A minibinder against a Sel1 repeat family protein from Dyella

Target sequence: MTRTGRFLALLFFALSSESLFAAPSQDFLEKDYVLNSQQRQELIEQALDGSGQAALRLSRFYSNVTLNLDEALKWAIIGAENGDSNCEYTAYGFLISRSSSDDRRRAQFWLKKAAGQGYQPAIEHLKVENKFTQ

Starting binder, 72 residues: MLTKKEKLRKLINELVDKVQEDVKKEQKKKGKGKLSYNEVVKIVLENAFASKKPAFFFALADTILDLVLEKQ

Predicted starting complex, target first:
């Protein structure tokens, strides 16, 4: 029942050694994911027309650039509802961090759907999760 | 003093760098110049489950995979 010891030890060793030194890459996520209003409008139209890639791009913008996690989840769900496996897994990640049991239940639905569609990160996620619950 | 945005960027950089470190170790162990997609996915997920913020890793897994595979 407890997810103890080994996870905490690995978590401790997973902390980055970069904190006090110059980062090897600076602002790469902001540079790579920033959208001007024109670009954002175009992606919105594409996502509403069923593009999972456009929905994912918008989700990344809101999560990585503006820190608007509710809007990031909204676009991940739009892409997930159109069957995009990446958006399904992304929606899982945002939902599982939320406090309600309904959100966690919805998160599990998206994880299983992504894995059932052959999305390798979701497949591996379930495999690793099962390994640490045994 | 770091803003929320700067803290997020720092966290994502740290996650990518940690995954890159493990990729390099696995490359050396297997004598490979590049790992397969599935091998990198495994490393990302092992790091995510070991993280203090695993949900954040899962939400950003696509971004982390893209950056790690590009730099391989």
């Amino acid at each position: 029942m407890t997810r103890t010891g080994r996870f905490l030890a690995l978590l401790f060793f997973a902390l980055s050694s970069e904190s006090l030194f110059a980062a090897p890459s600076q602002d790469f996520l902001e540079k790579d994911y920033v959208l001007n209003s024109q670009q954002r409008q175009e992606l919105i139209e594409q996502a509403l027309d069923g593009s999972g890639q456009a929905a994912l791009r918008l989700s990344r913008f809101y999560s990585n650039v503006t820190l608007n996690l509710d809007e990031a989840l909204k676009w991940a769900i739009i892409g997930a509802e159109n069957g995009d496996s990446n958006c399904e897994y992304t929606a899982y990640g945002f939902l599982i961090s939320r406090s309600s049991s309904d959100d966690r239940r919805r998160a599990q639905f998206w994880l299983k759907k992504a894995a059932g569609q052959g999305y390798q990160p979701a497949i591996e996620h379930l495999k690793v999760e099962n390994k640490f619950t045994q | 003093m770091l803003t929320k945005k700067e803290k997020l960027r720092k966290l994502i950089n740290e996650l990518v760098d940690k995954v890159q470190e493990d990729v390099k170790k696995e490359q050396k162990k297997k004598g490979k110049g590049k790992l397969s997609y599935n091998e990198v996915v495994k490393i990302v997920l092992e790091n995510a489950f070991a993280s203090k913020k695993p949900a954040f890793f899962f939400a950003l897994a696509d971004t982390i995979l893209d950056l790690v595979l590009e730099k391989q």

The site on this Dyella Sel1 repeat protein is mostly helical. It runs from an acidic and hydrophobic stretch at Asp27 to Tyr33, past Arg60 and Asn64, across an aromatic patch around Tyr92, to a helix bearing Pro121, Glu124, His125 and Val128. The binder meets it with three helices.

Structures and binding effects here are a model's predictions, and none is measured. Each trial mutates the working design, the best binder so far, and is compared with it.

Trial 1 puts phenylalanine in place of both Val41 in helix 2 and Asp66 in helix 3. Predicted affinity decreases sharply. Val41 rests against target Pro121 and Glu124, while Asp66 only grazes target Tyr33. The variant has no reliable placement on the target. A bulky ring may not fit where valine sits, but the paired mutations cannot be judged separately.

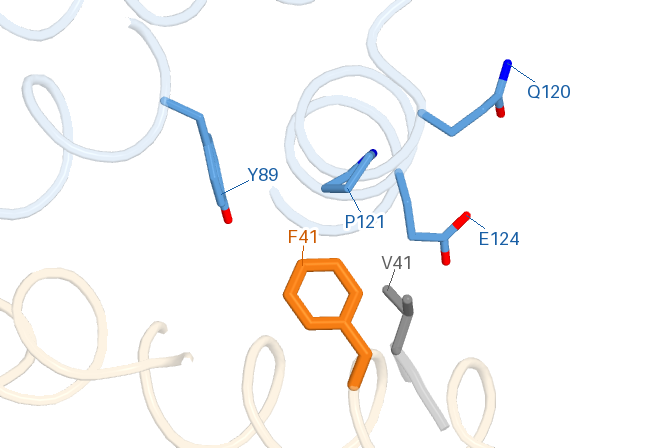
Phenylalanine (orange) in place of binder Val41 (gray), with target Tyr89, Gln120, Pro121 and Glu124 in blue. Here and below, any dashes link polar atoms that lie close in one sampled model; the text follows the consensus of the predictions, so the two can differ.

Trial 2 tries isoleucine in place of Asp62 in helix 3, and predicted affinity decreases greatly. Aspartate forms a salt bridge with target Arg60. In a shifted pose, isoleucine has a backbone hydrogen bond to that arginine and touches target Tyr89, Tyr119 and Pro121. This packing apparently cannot replace the charge pair.

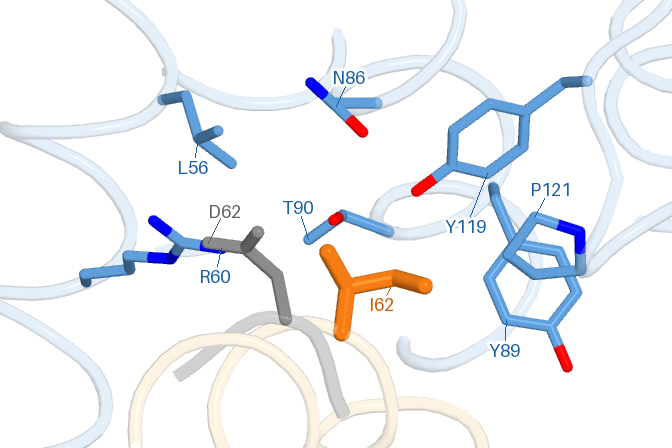
Isoleucine in place of binder Asp62, with target Arg60, Tyr89, Tyr119 and Pro121.

In trial 3, helix 2 takes aspartate in place of Leu45 and glycine in place of Ala50. The decrease in predicted affinity is large. Leu45 lies against target Glu124 and His125, Ala50 has no lasting contact, and the variant's pose is uncertain. Aspartate could repel the target's glutamate, and glycine could loosen the helix.

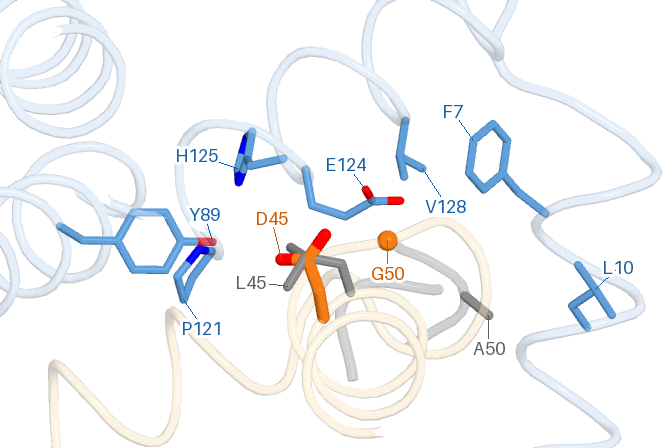
Aspartate and glycine in place of binder Leu45 and Ala50, overlaid on the earlier pose with target Glu124, His125 and Val128.

Trial 4 sets asparagine in place of Asp17 and methionine in place of Lys18, both in helix 1. Predicted affinity decreases steeply. Neither original residue holds a contact with the target, yet removing their charges leaves no dependable pose. The contacts do not explain this.

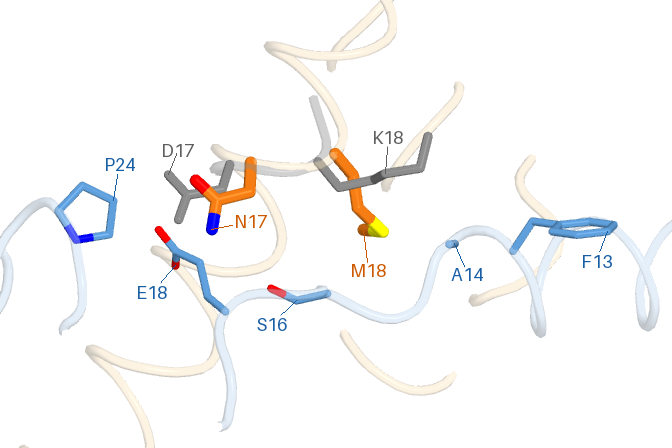
Asparagine and methionine in place of binder Asp17 and Lys18, overlaid on the earlier pose with target Phe13, Glu18 and Pro24.

With aspartate in place of Arg9 in helix 1, trial 5 brings a large decrease in predicted affinity. Arginine forms salt bridges with target Asp27 and Glu30. The variant cannot be placed with confidence, plausibly because reversing the charge turns attraction to this acidic patch into repulsion.

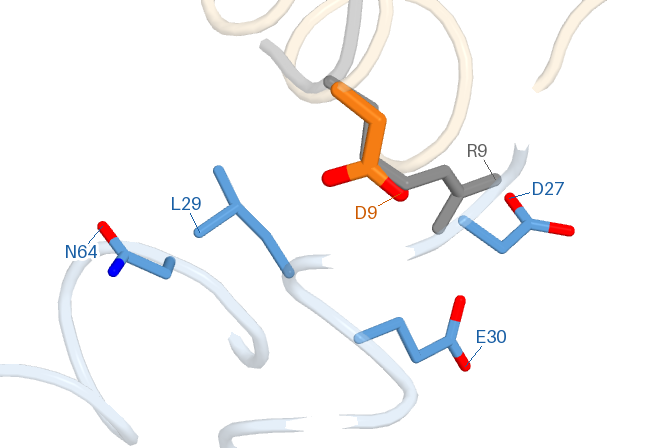
Aspartate in place of binder Arg9, overlaid on the earlier pose with target Asp27 and Glu30.

Trial 6 combines tyrosine in place of Phe49 in helix 2 with alanine in place of Phe58 in helix 3. Predicted affinity decreases markedly. Phe49 covers target His125, Val128 and Glu129, and Phe58 meets target Tyr92 and His125. No clear pose emerges. Adding a hydroxyl to one ring or removing the other could each disturb this packing.

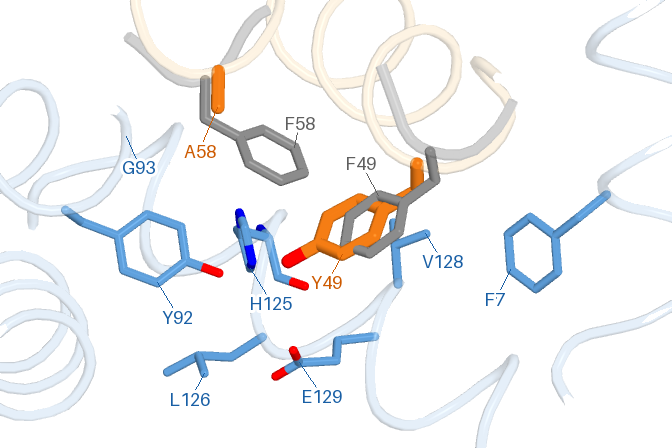
Tyrosine and alanine in place of binder Phe49 and Phe58, overlaid on the earlier pose with target Tyr92, His125 and Val128.

Trial 7 has leucine in place of Ile12 in helix 1 and methionine in place of Phe49, and predicted affinity decreases sharply. Ile12 touches target Leu29, at the other end of the site from the binder's Phe49. Both replacements remain hydrophobic, yet the pose is unresolved, suggesting that shape matters at one or both positions.

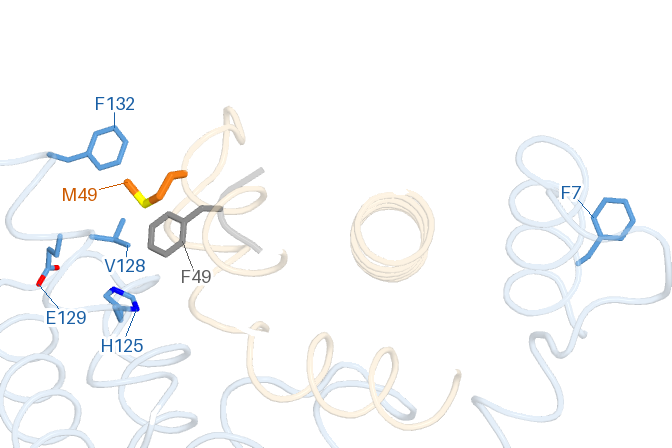
Methionine in place of binder Phe49, with target His125, Val128, Glu129 and Phe132.

Trial 8 introduces leucine in place of Asn13 in helix 1 and proline in place of Phe49. A large decrease in predicted affinity follows. Asn13 has no stable partner in the working design, and the variant has no trustworthy pose. Proline removes the ring lying on target His125 and may distort helix 2, though its effect is not isolated.

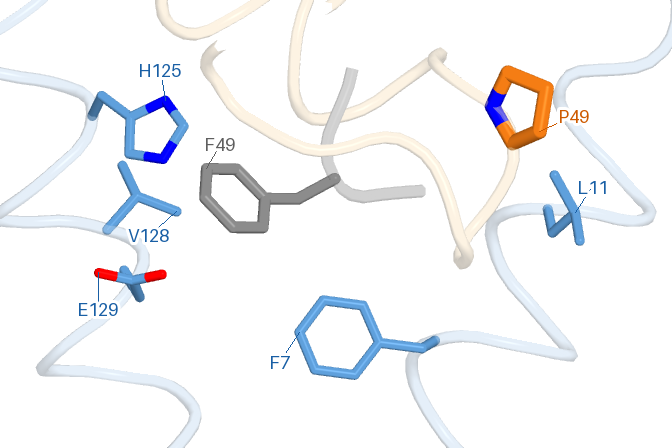
Proline in place of binder Phe49, overlaid on the earlier pose with target His125, Val128 and Glu129.

Trial 9 puts glutamate in place of Lys71, at the end of helix 3. Predicted affinity decreases. The pose moves with this charge reversal, but neither side chain consistently touches the target, so the contacts offer no explanation.

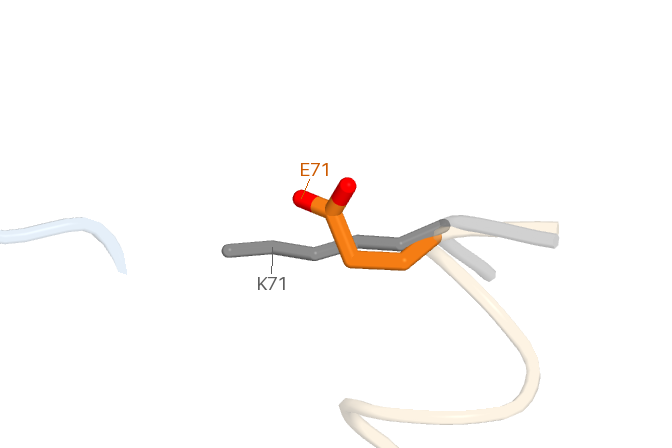
Glutamate in place of binder Lys71, with the old binder overlaid on the new pose and no target residue near enough to draw.

In trial 10, methionine in place of Phe58 decreases predicted affinity greatly. Methionine keeps the contact with target His125 but loses Tyr92. The binder shifts, bringing its Leu8 onto target Leu29 and its Arg9 onto target Phe28, without making up the loss. A flat ring probably spans the target's aromatic side chains better than a flexible chain does.

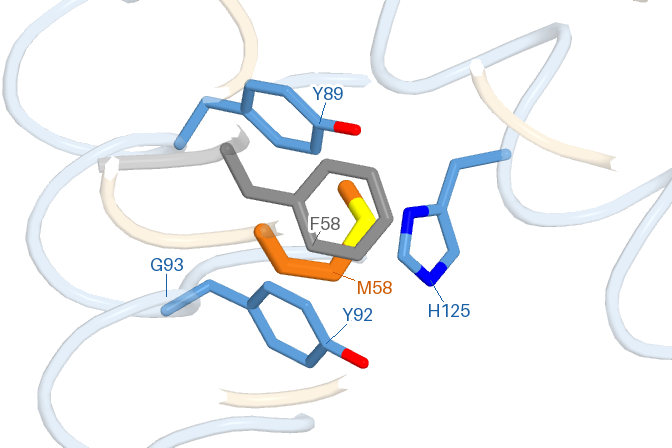
Methionine in place of binder Phe58, with target Tyr89, Tyr92, Gly93 and His125.

Trial 11 tests phenylalanine in place of Lys42 in helix 2. Predicted affinity decreases steeply. Lysine lies against target Glu124, and the variant has no reliable pose. Although no salt bridge is seen, a flexible, positive side chain may suit that acidic neighbour better than a nonpolar ring.

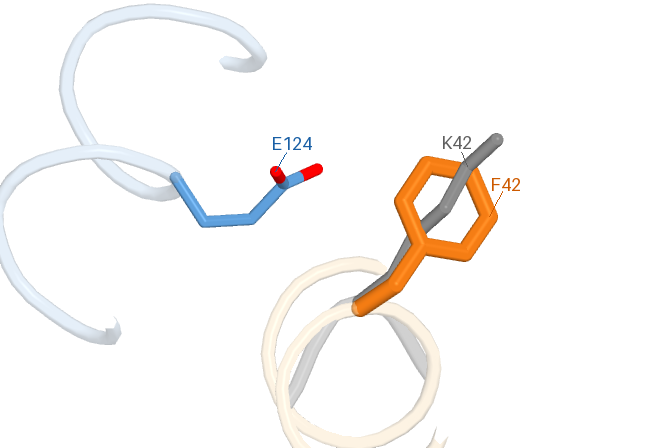
Phenylalanine in place of binder Lys42, overlaid on the earlier pose with target Glu124.

Trial 12 pairs tryptophan in place of Ile12 with arginine in place of Asn38 in helix 2. Predicted affinity decreases by a wide margin. The positions keep their respective target partners, Leu29 and Gln120, while binder Ala55 gains target Ile96 and binder Leu65 gains target Pro121. The pose shifts, perhaps to accommodate the larger side chains, so added contacts need not mean a better fit.

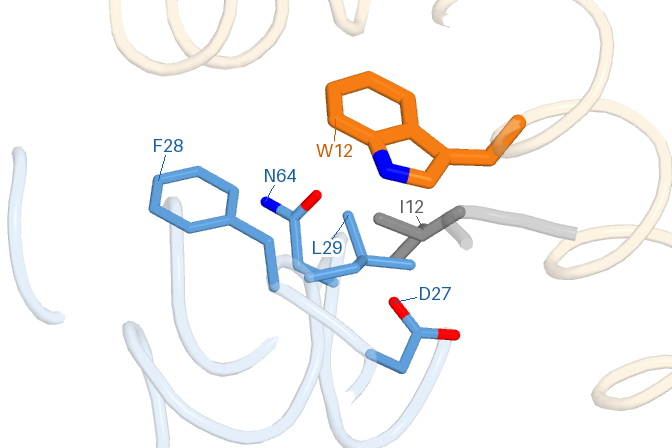
Tryptophan in place of binder Ile12, with target Asp27, Phe28, Leu29 and Asn64.

Trial 13, still built on the starting sequence, puts isoleucine in place of Leu45. Predicted affinity increases. Isoleucine retains the contacts with target Glu124 and His125 and, as the pose adjusts, also reaches Val128. The side chain is equally large and still nonpolar, but branches closer to the backbone, which seems to fit this target helix better. The mutation enters the working design.

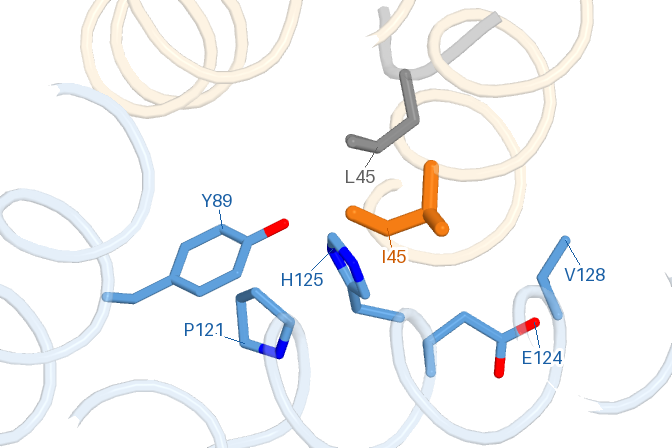
Isoleucine in place of binder Leu45, with target Pro121, Glu124, His125 and Val128.

Trial 14 tries asparagine in place of Leu65 in helix 3, and predicted affinity decreases sharply. Leucine only brushes target Pro121, and asparagine holds no contact. The binder moves, and its Arg9 loses the salt bridge to target Asp27. Leucine may support the binder's own hydrophobic packing, since so light a contact hardly explains the loss.

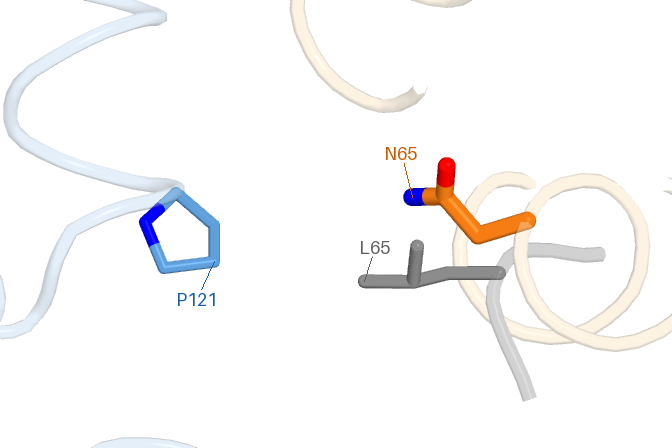
Asparagine in place of binder Leu65, with target Pro121.

Trial 15 has leucine in place of Asn13 and histidine in place of Ala55 in helix 3. Predicted affinity is essentially unchanged. Position 13 exchanges a glancing contact with target Phe28 for packing against Ser25, while histidine rests on target Ile96 as alanine does. The mutations may be neutral or may offset each other, and neither is kept.

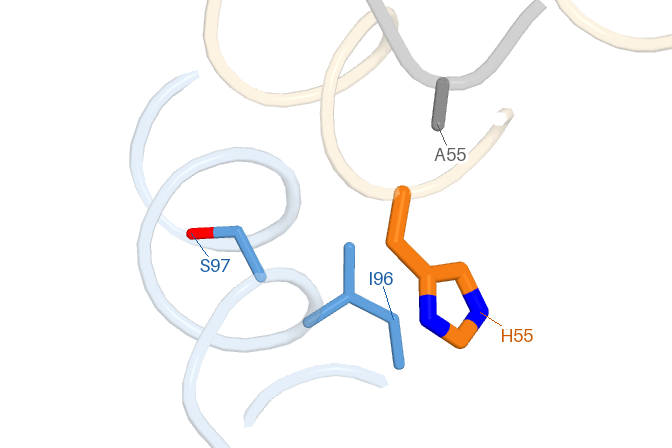
Histidine in place of binder Ala55, with target Ile96 and Ser97.

In trial 16, arginine in place of Leu8 in helix 1 and isoleucine in place of Thr63 in helix 3 together increase predicted affinity. Where leucine touches target Leu67, arginine lies along target Asn64 and hydrogen bonds to it and to the backbone of target Ser63. Isoleucine gives up threonine's packing and hydrogen bond with Asn64, keeps target Tyr33, and adds target Phe28 and Arg60. Arginine may be taking over the polar role while isoleucine suits the aromatic surface, but neither is tested alone.

The pose shifts as well. Binder Lys5, Arg9 and Asn13 gain packing against target Glu30, Phe28 and Asp27, respectively, and binder Glu70 no longer sits near the like charge of target Asp32. Salt bridges from binder Arg9 to target Asp27 and from binder Asp66 to target Arg60 are lost. Both mutations join the working design.

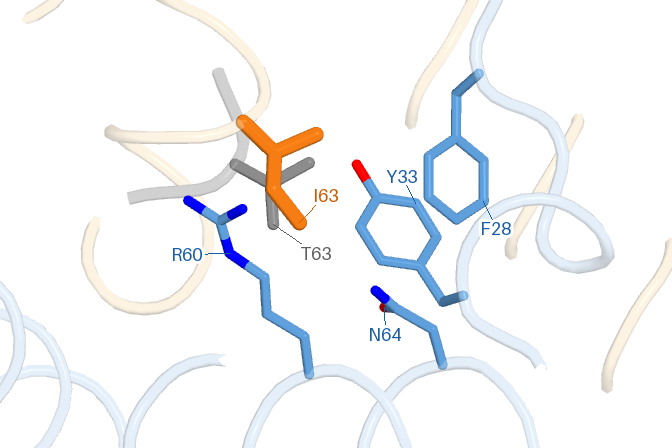
Isoleucine in place of binder Thr63, with target Phe28, Tyr33, Arg60 and Asn64.

Trial 17 sets histidine in place of Asn13 and threonine in place of Glu70 in helix 3. Predicted affinity decreases. Asn13 now touches target Asp27 and Phe28 and hydrogen bonds to the latter's backbone, all of which histidine loses. Position 70 has no regular partner either way. The lost asparagine contacts are a plausible cause, and new packing of binder Ile12 on target Leu29 and binder Val41 on target Glu124 does not compensate.

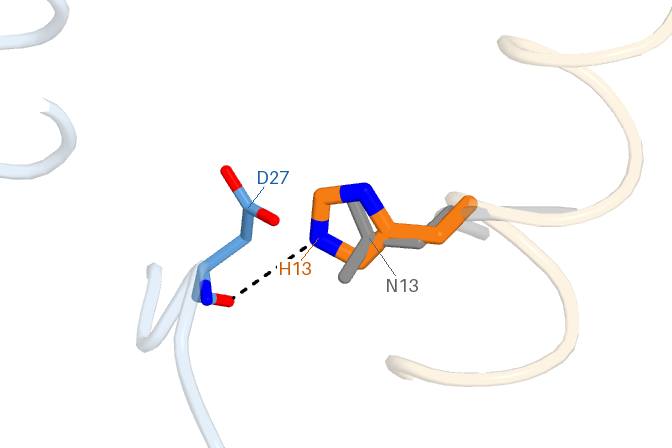
Histidine in place of binder Asn13, with target Asp27 and the old binder overlaid on the new pose.

Trial 18 combines leucine in place of Phe49 with asparagine in place of Ala59 in helix 3. The decrease in predicted affinity is large. Leucine keeps target His125 and Val128 but loses Glu129 and Phe132. Alanine sits against target Gly93 and Phe94, whereas asparagine meets Thr90 and Phe94 and has a backbone hydrogen bond to target Arg60. Shorter reach at position 49, a polar group crowded in at 59, or both could be responsible.

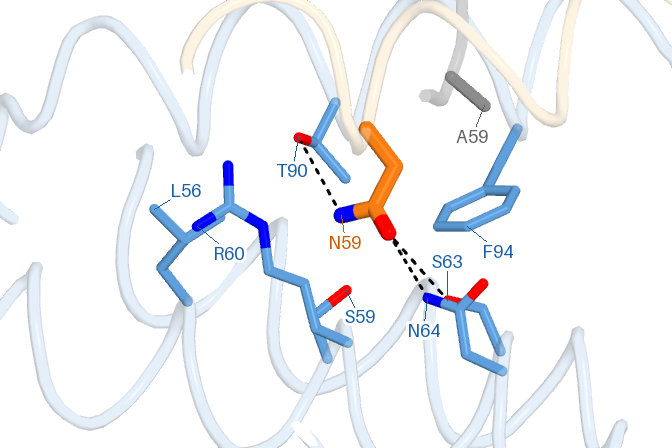
Asparagine in place of binder Ala59, with target Arg60, Thr90 and Phe94.

The best design overall comes from trial 16, with arginine in place of Leu8 and isoleucine in place of both Leu45 and Thr63. Its predicted affinity is far above that of the start, and its interface is modelled with confidence.

Final binder sequence: MLTKKEKRRKLINELVDKVQEDVKKEQKKKGKGKLSYNEVVKIVIENAFASKKPAFFFALADIILDLVLEKQ

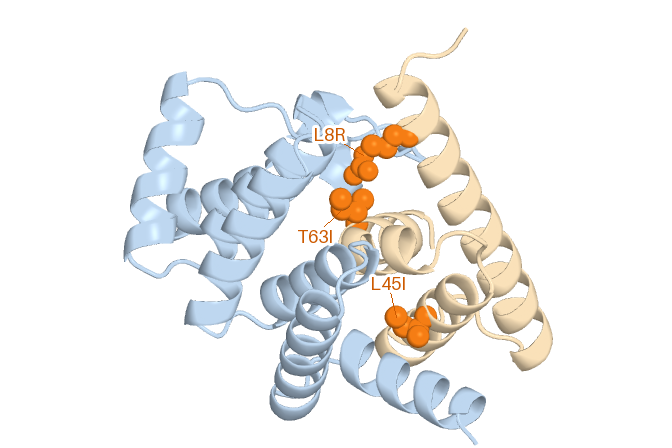
The final complex, with the target pale blue, the binder pale orange and side chains that differ from the start as orange spheres.

For this target, the predictions favor a helix 1 that offers charge and hydrogen bonds: Arg8 for target Ser63 and Asn64, Arg9 for target Glu30, and Asn13 for the backbone of target Phe28. On helix 2 they favor a branched, nonpolar isoleucine at 45, which in the final pose meets target Pro121, Glu124 and His125, and lysine at 42 beside Glu124. Phenylalanine at 49 spans target His125 to Phe132 and seems worth keeping, though it is only ever changed alongside another residue.

On helix 3 they favor an aromatic ring at 58 between target Tyr92 and His125, an acid at 62 for target Arg60, and leucine at 65. Paired mutations also suggest a small residue at 59 over target Gly93 and a hydrophobic one at 63 against target Phe28 and Tyr33. The predictions argue against acids facing the target's acidic patches, trading the Arg60 charge pair for nonpolar packing, and removing interface rings. Less directly, they discourage extra bulk at close contacts and proline or glycine within helix 2.